Mutating a minibinder against a Burkholderiales response regulator

The site on this response regulator from Burkholderiales posed a problem of mixed chemistry. Its helices presented a largely nonpolar surface bordered by charged and polar side chains, so a binder had to cover the greasy part without leaving polar groups buried and unpaired. All structures and binding changes here came from computational prediction, and none was measured.

Target sequence: MPQTQATAASPNPLHILLVDDDEFLLDLMKDTLLDLGATTVVLARNGIEGLKLFKQASPKPNLIICDLCMPQLGGMELLSHLSREACQAEVLIMSGHNLTPPKDQHWNLSNYSGPVLNLAEKLARIQGIKVRATFEKPITRIKVVDMLKAVGFDVKE

Starting minibinder, 64 residues: SRQELIDENFDLVDELGELYKKYPGAREEIKRIAVTAFNYFLTDLKKSKDFLQEKIKEIRERNA

The predicted pose of the binder on its target:
């Protein structure tokens, strides 16, 4: 039977909090993550909603997949608040191709996105947040598989 | 140069991390500094650098 519990020696049930302001992406990733064996996937459309849902969750998420540049409470601000919540989840950061360079500076996008991701990881690490990996958009099914493998989840097929 | 400003910000963030370890009483302040510096870094590398330098100096003086 393909739907047999406990055939994998993987960790306990995967409880995911997914935070991004792109609602189409959220729905697509939720469907994909559930298809690949996640137990719960909770969606948040910004950092404020993400923090609220993390606080309310029982059990707490053990994986957070978070966009870095969101218009309200941004990804870094969310992670800072989570450090106050004794967050033990592993964190994966998504990087969008639509990161906006500073208005009065002439950055090319490759120079802007690389240093931003590196600084975000450093600042989150200071606070004890477990940033495990980063993934560039667009997000494909293969990248979702890679996300789960990065946190040691045994993905079927 | 822009790359020099980026490198300076990274060095200052490393310093901030050492202060976080050394001064438990400053940890909440340092978390707020981290967020503000990140937001400045997104828009103005020099402002982020100047902000970090100022805050690191203040923390050291307060805890000396």
């Amino acid at each position: 039977m393909p739907q047999t519990q406990a055939t994998a020696a993987s960790p306990n049930p995967l409880h995911i909090l997914l935070v991004d302001d792109d609602e189409f992406l959220l729905d697509l990733m939720k469907d994909t993550l559930l298809d690949l064996g996640a137990t719960t996937v909770v969606l948040a459309r910004n950092g404020i909603e993400g923090l609220k849902l993390f606080k309310q969750a029982s059990p707490k998420p053990n994986l957070i997949i978070c966009d870095l540049c969101m218009p309200q409470l941004g990804g870094m601000e969310l992670l800072s608040h989570l450090s106050r919540e004794a967050c033990q989840a592993e964190v994966l950061i998504m990087s969008g191709h639509n990161l906006t360079p500073p208005k009065d500076q002439h950055w090319n996008l490759s120079n802007y996105s690389g240093p931003v991701l590196n600084l975000a990881e450093k600042l989150a690490r200071i606070q004890g947040i477990k940033v495990r990996a980063t993934f560039e958009k667009p997000i494909t099914r293969i990248k979702v598989v890679d996300m789960l493998k990065a946190v040691g989840f045994d993905v079927k097929e | 140069s822009r790359q020099e400003l980026i490198d300076e910000n990274f060095d200052l963030v490393d310093e901030l991390g050492e202060l976080y370890k050394k001064y438990p009483g400053a940890r909440e302040e340092i978390k707020r500094i981290a967020v503000t510096a990140f937001n400045y870094f997104l828009t103005d590398l020099k402002k982020s650098k100047d902000f970090l330098q100022e805050k690191i100096k203040e923390i050291r003086e307060r805890n000396a």

In the starting model, the binder's first helix lay along the target from P115 to I126, and its second reached across to M76, E77 and R84. Each round made one mutation in the template, the best design up to that point, and was judged against it.

Round 1 tested F38->I in the binder's second helix, where the phenyl ring sat among target L68, M76, V116, A120 and L123. The variant was predicted to be a much weaker binder than the template. It could not be placed reliably on the target. A shorter, beta-branched side chain probably could not fill the ring's space.

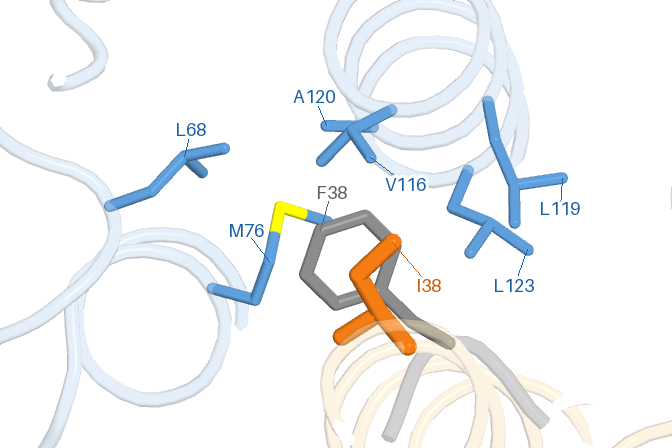
F38->I near target L68, M76, V116, L119, A120 and L123, with the old side chain gray, the new one orange and target residues blue. In every panel, a dashed line is a polar contact in that particular model; the text counts only contacts that most of the models share.

Round 2 made Y20->F in the first helix, where tyrosine rested against target I126. Predicted binding remained comparable, and the template stayed. Phenylalanine kept the I126 contact, suggesting that the hydroxyl added little.

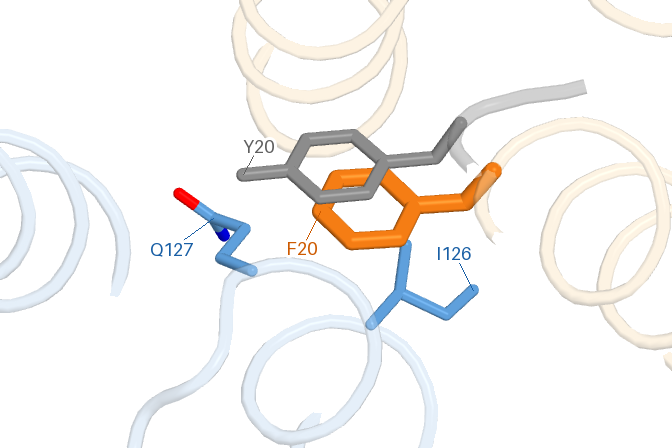
Y20->F beside target I126 and Q127.

Round 3 tried D14->E, altering a first-helix residue that formed a salt bridge with target K122. The mutation likely disfavored complex formation, and strongly. No dependable binding mode emerged. Since the charge was unchanged, the extra methylene may have put the carboxylate in a poor position.

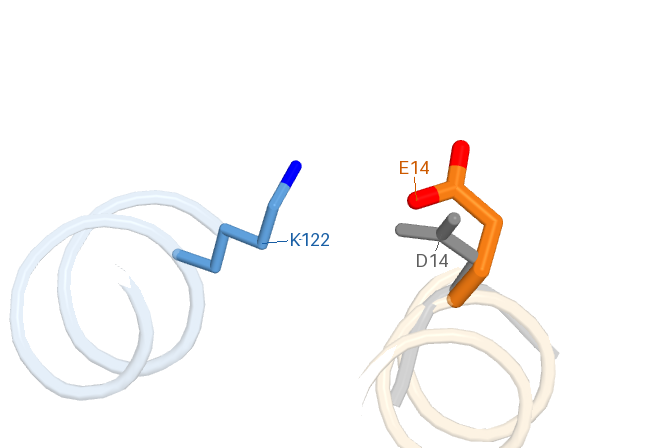
D14->E beside target K122.

Round 4 introduced V35->M in the second helix, where valine touched target E77. The variant was modelled as a weaker binder than the template. Its placement was uncertain, but a long, flexible side chain may have been too much for a spot so near the target helix.

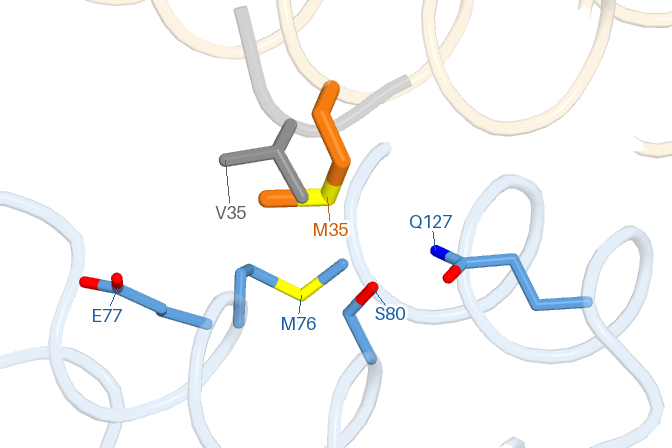
V35->M with target M76, E77, S80 and Q127.

Round 5 tested D44->Y at a binder loop residue with no consistent target contact. Computed binding deteriorated. The model did not settle on a clear complex, and the contacts offered no explanation.

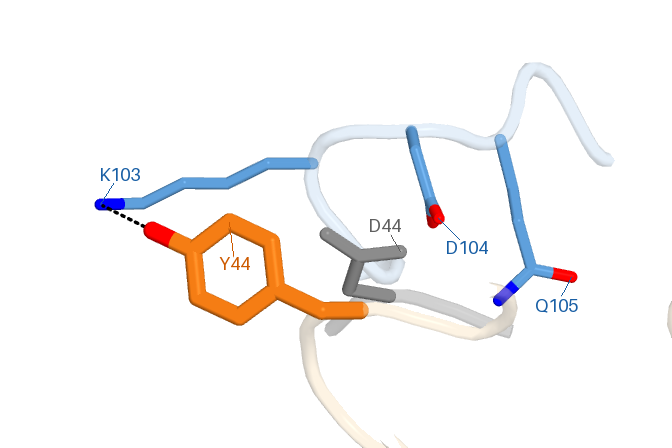
D44->Y near target K103, D104 and Q105.

Round 6 made F38->L, again replacing the ring held among target L68, M76, V116, A120 and L123. This likely disfavored complex formation, though less severely than isoleucine had. The bound arrangement was again unreliable. Both aliphatic replacements fell short, so the pocket seemed to need the size or flat shape of the ring as well as its hydrophobicity.

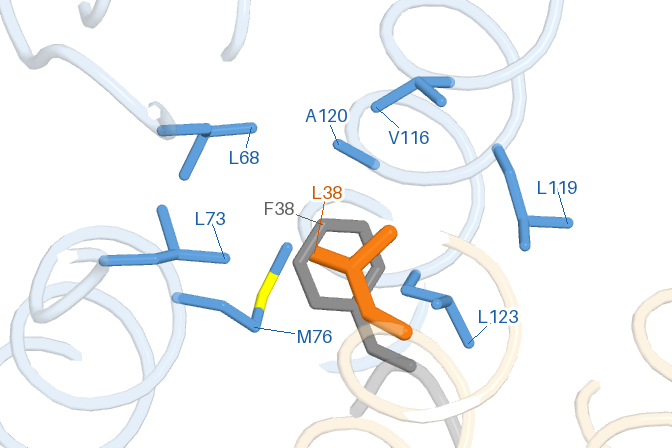
F38->L among target L68, L73, M76, V116, L119, A120 and L123.

Round 7 tried Y20->W at the tyrosine lying against target I126. The variant was predicted to be a stronger binder and became the template. Tryptophan kept the I126 contact, reached Q127 and hydrogen-bonded to the I126 backbone. The indole offered a broader face and an NH donor, which plausibly explained a gain that phenylalanine had not given.

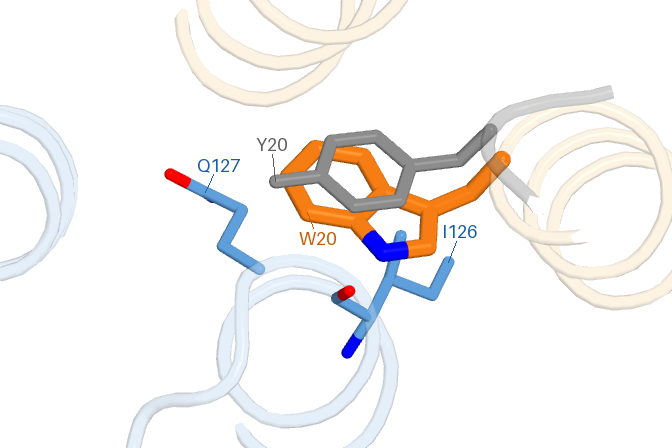
Y20->W beside target I126 and Q127.

Round 8 introduced R2->M near the start of the first helix, where arginine leaned on target W107. Modelled binding deteriorated. Methionine touched both W107 and Y112, and binder I6, N9 and F41 picked up Y112, L119 and L123, respectively. However, binder F38 lost V116 and L123, and F41 lost P115. New contacts at the edge may have come at the cost of the central fit.

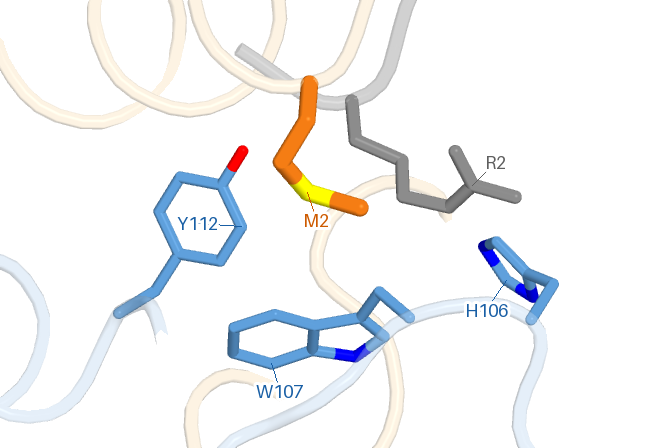
R2->M with target H106, W107 and Y112.

Round 9 tested F41->H in the second helix, where the ring covered target P115, V116 and L119. The mutation likely disfavored complex formation by a wide margin. No trustworthy complex was obtained. Histidine is smaller and more polar, and this nonpolar patch probably offered its nitrogens no partners.

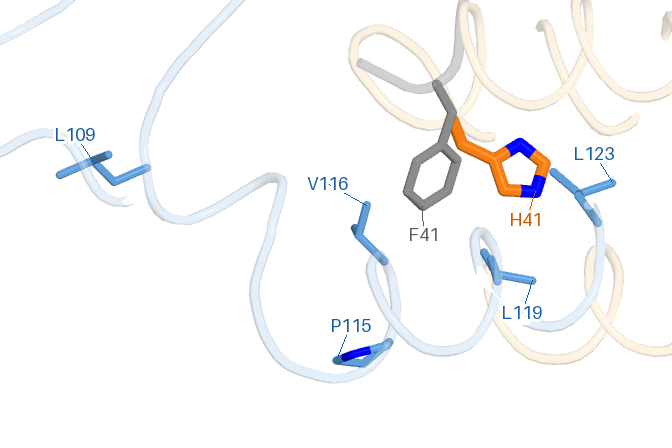
F41->H near target L109, P115, V116, L119 and L123.

Round 10 made V35->P, at a valine that touched target M76 and E77 in the current template. The variant was computed to be a stronger binder and was carried forward alongside W20. Proline kept both contacts. Nearby, binder K31 gained a backbone hydrogen bond to target S80 and no longer sat close to the like-charged R84, while binder F38 lost L123. Proline often disrupts helices, but here its compact ring may have let the helix settle better, consistent with the predicted cost of the longer methionine.

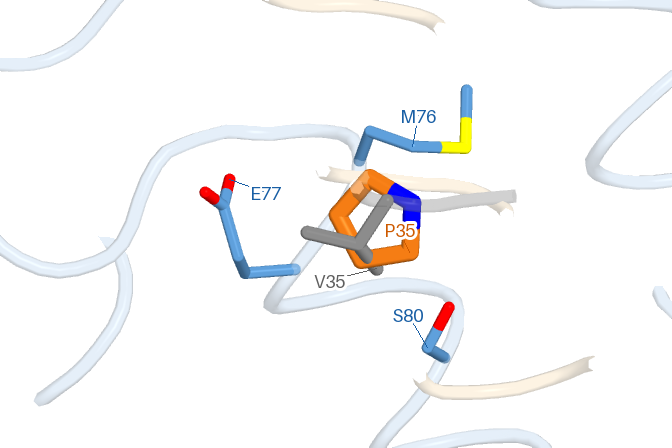
V35->P with target M76, E77 and S80.

Round 11 tried G17->E in the first helix, where glycine only grazed target I126. Predicted binding deteriorated sharply. The variant had no well-defined position on the target. Glutamate probably added bulk where there was little room and put a charge against a nonpolar side chain.

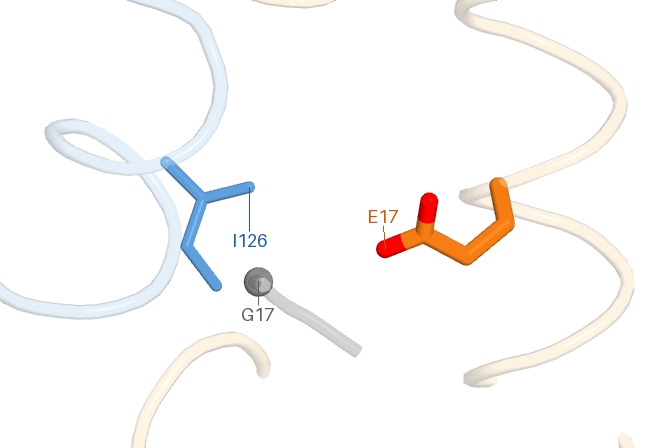
G17->E near target I126, with the variant overlaid on the template's pose.

Round 12 introduced K31->R in the second helix, where lysine made the backbone hydrogen bond to target S80 and touched S83, R84 and Q127. The mutation likely favored complex formation and joined W20 and P35 in the template. Arginine kept the S80 bond and the S83 and R84 contacts, left Q127 and added a hydrogen bond to S83. Elsewhere, binder L16 met I126, F38 regained L123, and L42 lost a contact with C69. With charge conserved, the benefit may have come from the guanidinium group's reach and hydrogen-bonding geometry.

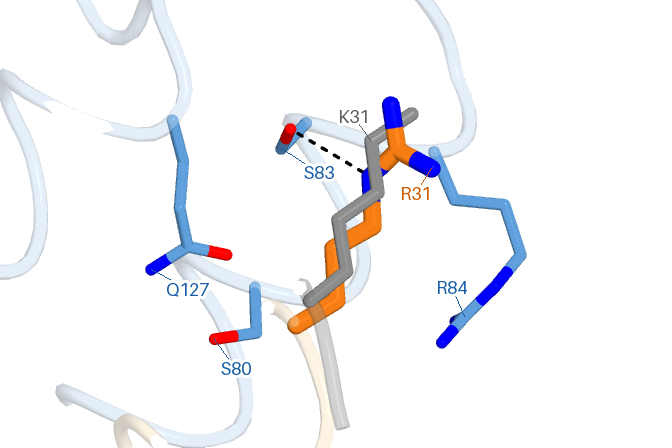
K31->R with target S80, S83, R84 and Q127.

Round 13 tested L42->Q late in the second helix, where leucine touched target V116. The variant was predicted to bind about as well as the template and was not kept. Residue 42 still touched V116 and gained a backbone hydrogen bond to target Y112, while binder F38 lost L123. These changes may have offset each other.

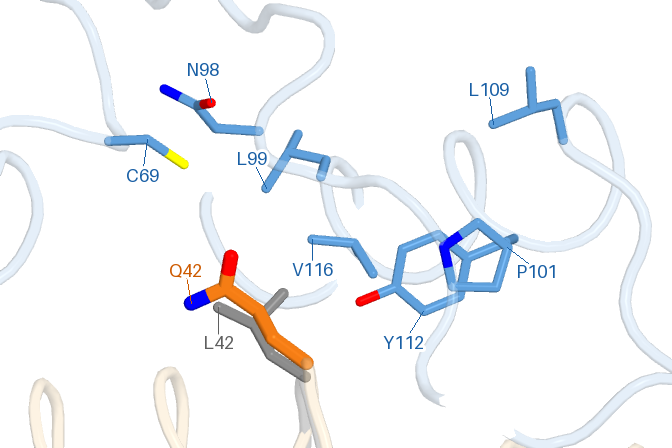
L42->Q among target C69, N98, L99, P101, L109, Y112 and V116.

Round 14 made D44->H at the loop aspartate, which still had no regular partner on the target. Computed binding remained comparable, so D44 stayed. Histidine found no lasting contact either. Binder I6 moved from target P115 to W107, and L16 lost I126. The contacts did not explain why histidine was tolerated when tyrosine, in an earlier template, was not.

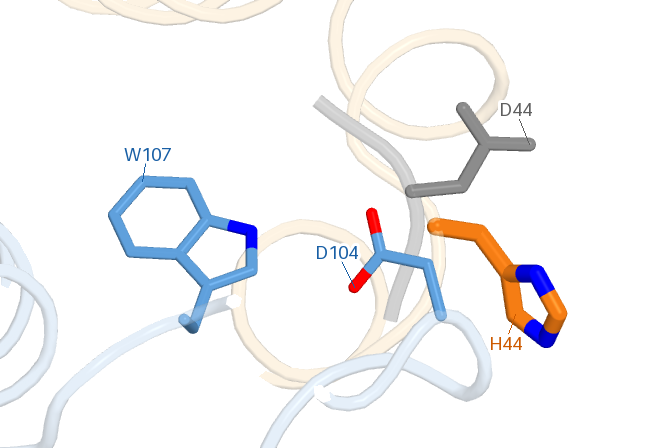
D44->H near target D104 and W107.

Round 15 tried R2->E, reversing the charge of the residue against target W107. This likely left complex formation essentially unaffected, and the template was retained. Glutamate made no persistent target contact. Neither the positive charge nor that W107 contact seemed necessary, so the earlier result with methionine more plausibly reflected a shifted interface than the loss of arginine.

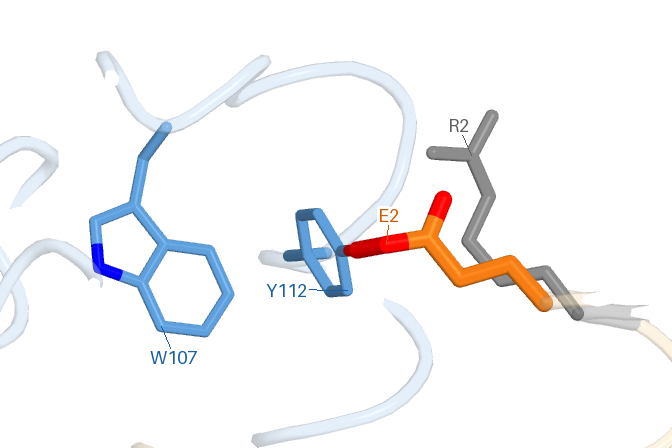
R2->E with target W107 and Y112.

Round 16 introduced W20->Q, replacing the indole that lay against target I126 and Q127 and hydrogen-bonded to the I126 backbone. The variant was predicted to be a weaker binder, and W20 stayed. Glutamine preserved the hydrogen bond but lost the packing against both residues. Together with the tyrosine and phenylalanine results, this suggested that a donor alone was insufficient and that the broad ring mattered.

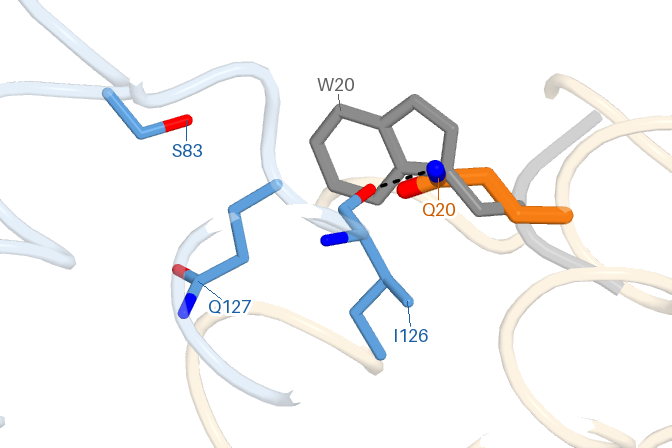
W20->Q with target S83, I126 and Q127.

The best design was the template from round 12, carrying Y20->W/K31->R/V35->P. It was predicted to bind far better than the starting design, and its interface was modelled with confidence.

Final sequence: SRQELIDENFDLVDELGELWKKYPGAREEIRRIAPTAFNYFLTDLKKSKDFLQEKIKEIRERNA

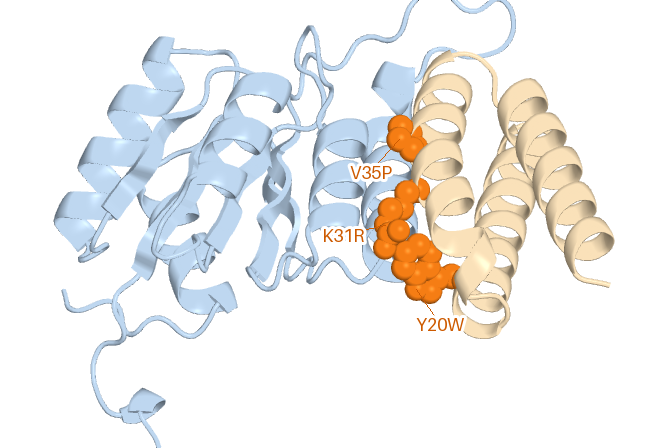
The whole final complex, with the target pale blue, the binder pale orange and side chains that differ from the start as orange spheres.

For this target, the predictions favored an aromatic center, with binder F38 among target L68, M76, V116, A120 and L123, and binder F41 over P115, V116 and L119. Binder F10 and V13, never varied, extended the nonpolar cover along the same target helix. Around that center, the models preferred tryptophan at binder position 20 to cover target I126 and Q127 and bond to the backbone, compact proline at 35 against M76, E77 and S80, and arginine at 31 to hydrogen-bond with S83. Aspartate was favored at 14 for the salt bridge to K122, while the untested binder E28 paired with R84.

The predictions argued against smaller aliphatic residues at binder position 38, polar histidine at 41, loss of the ring at 20, and longer side chains at 14, 17 and 35, where glutamate or methionine had been tried. Positions 2, 42 and 44 accepted some polar replacements without predicted gain, but methionine at 2 and tyrosine at 44 were disfavored.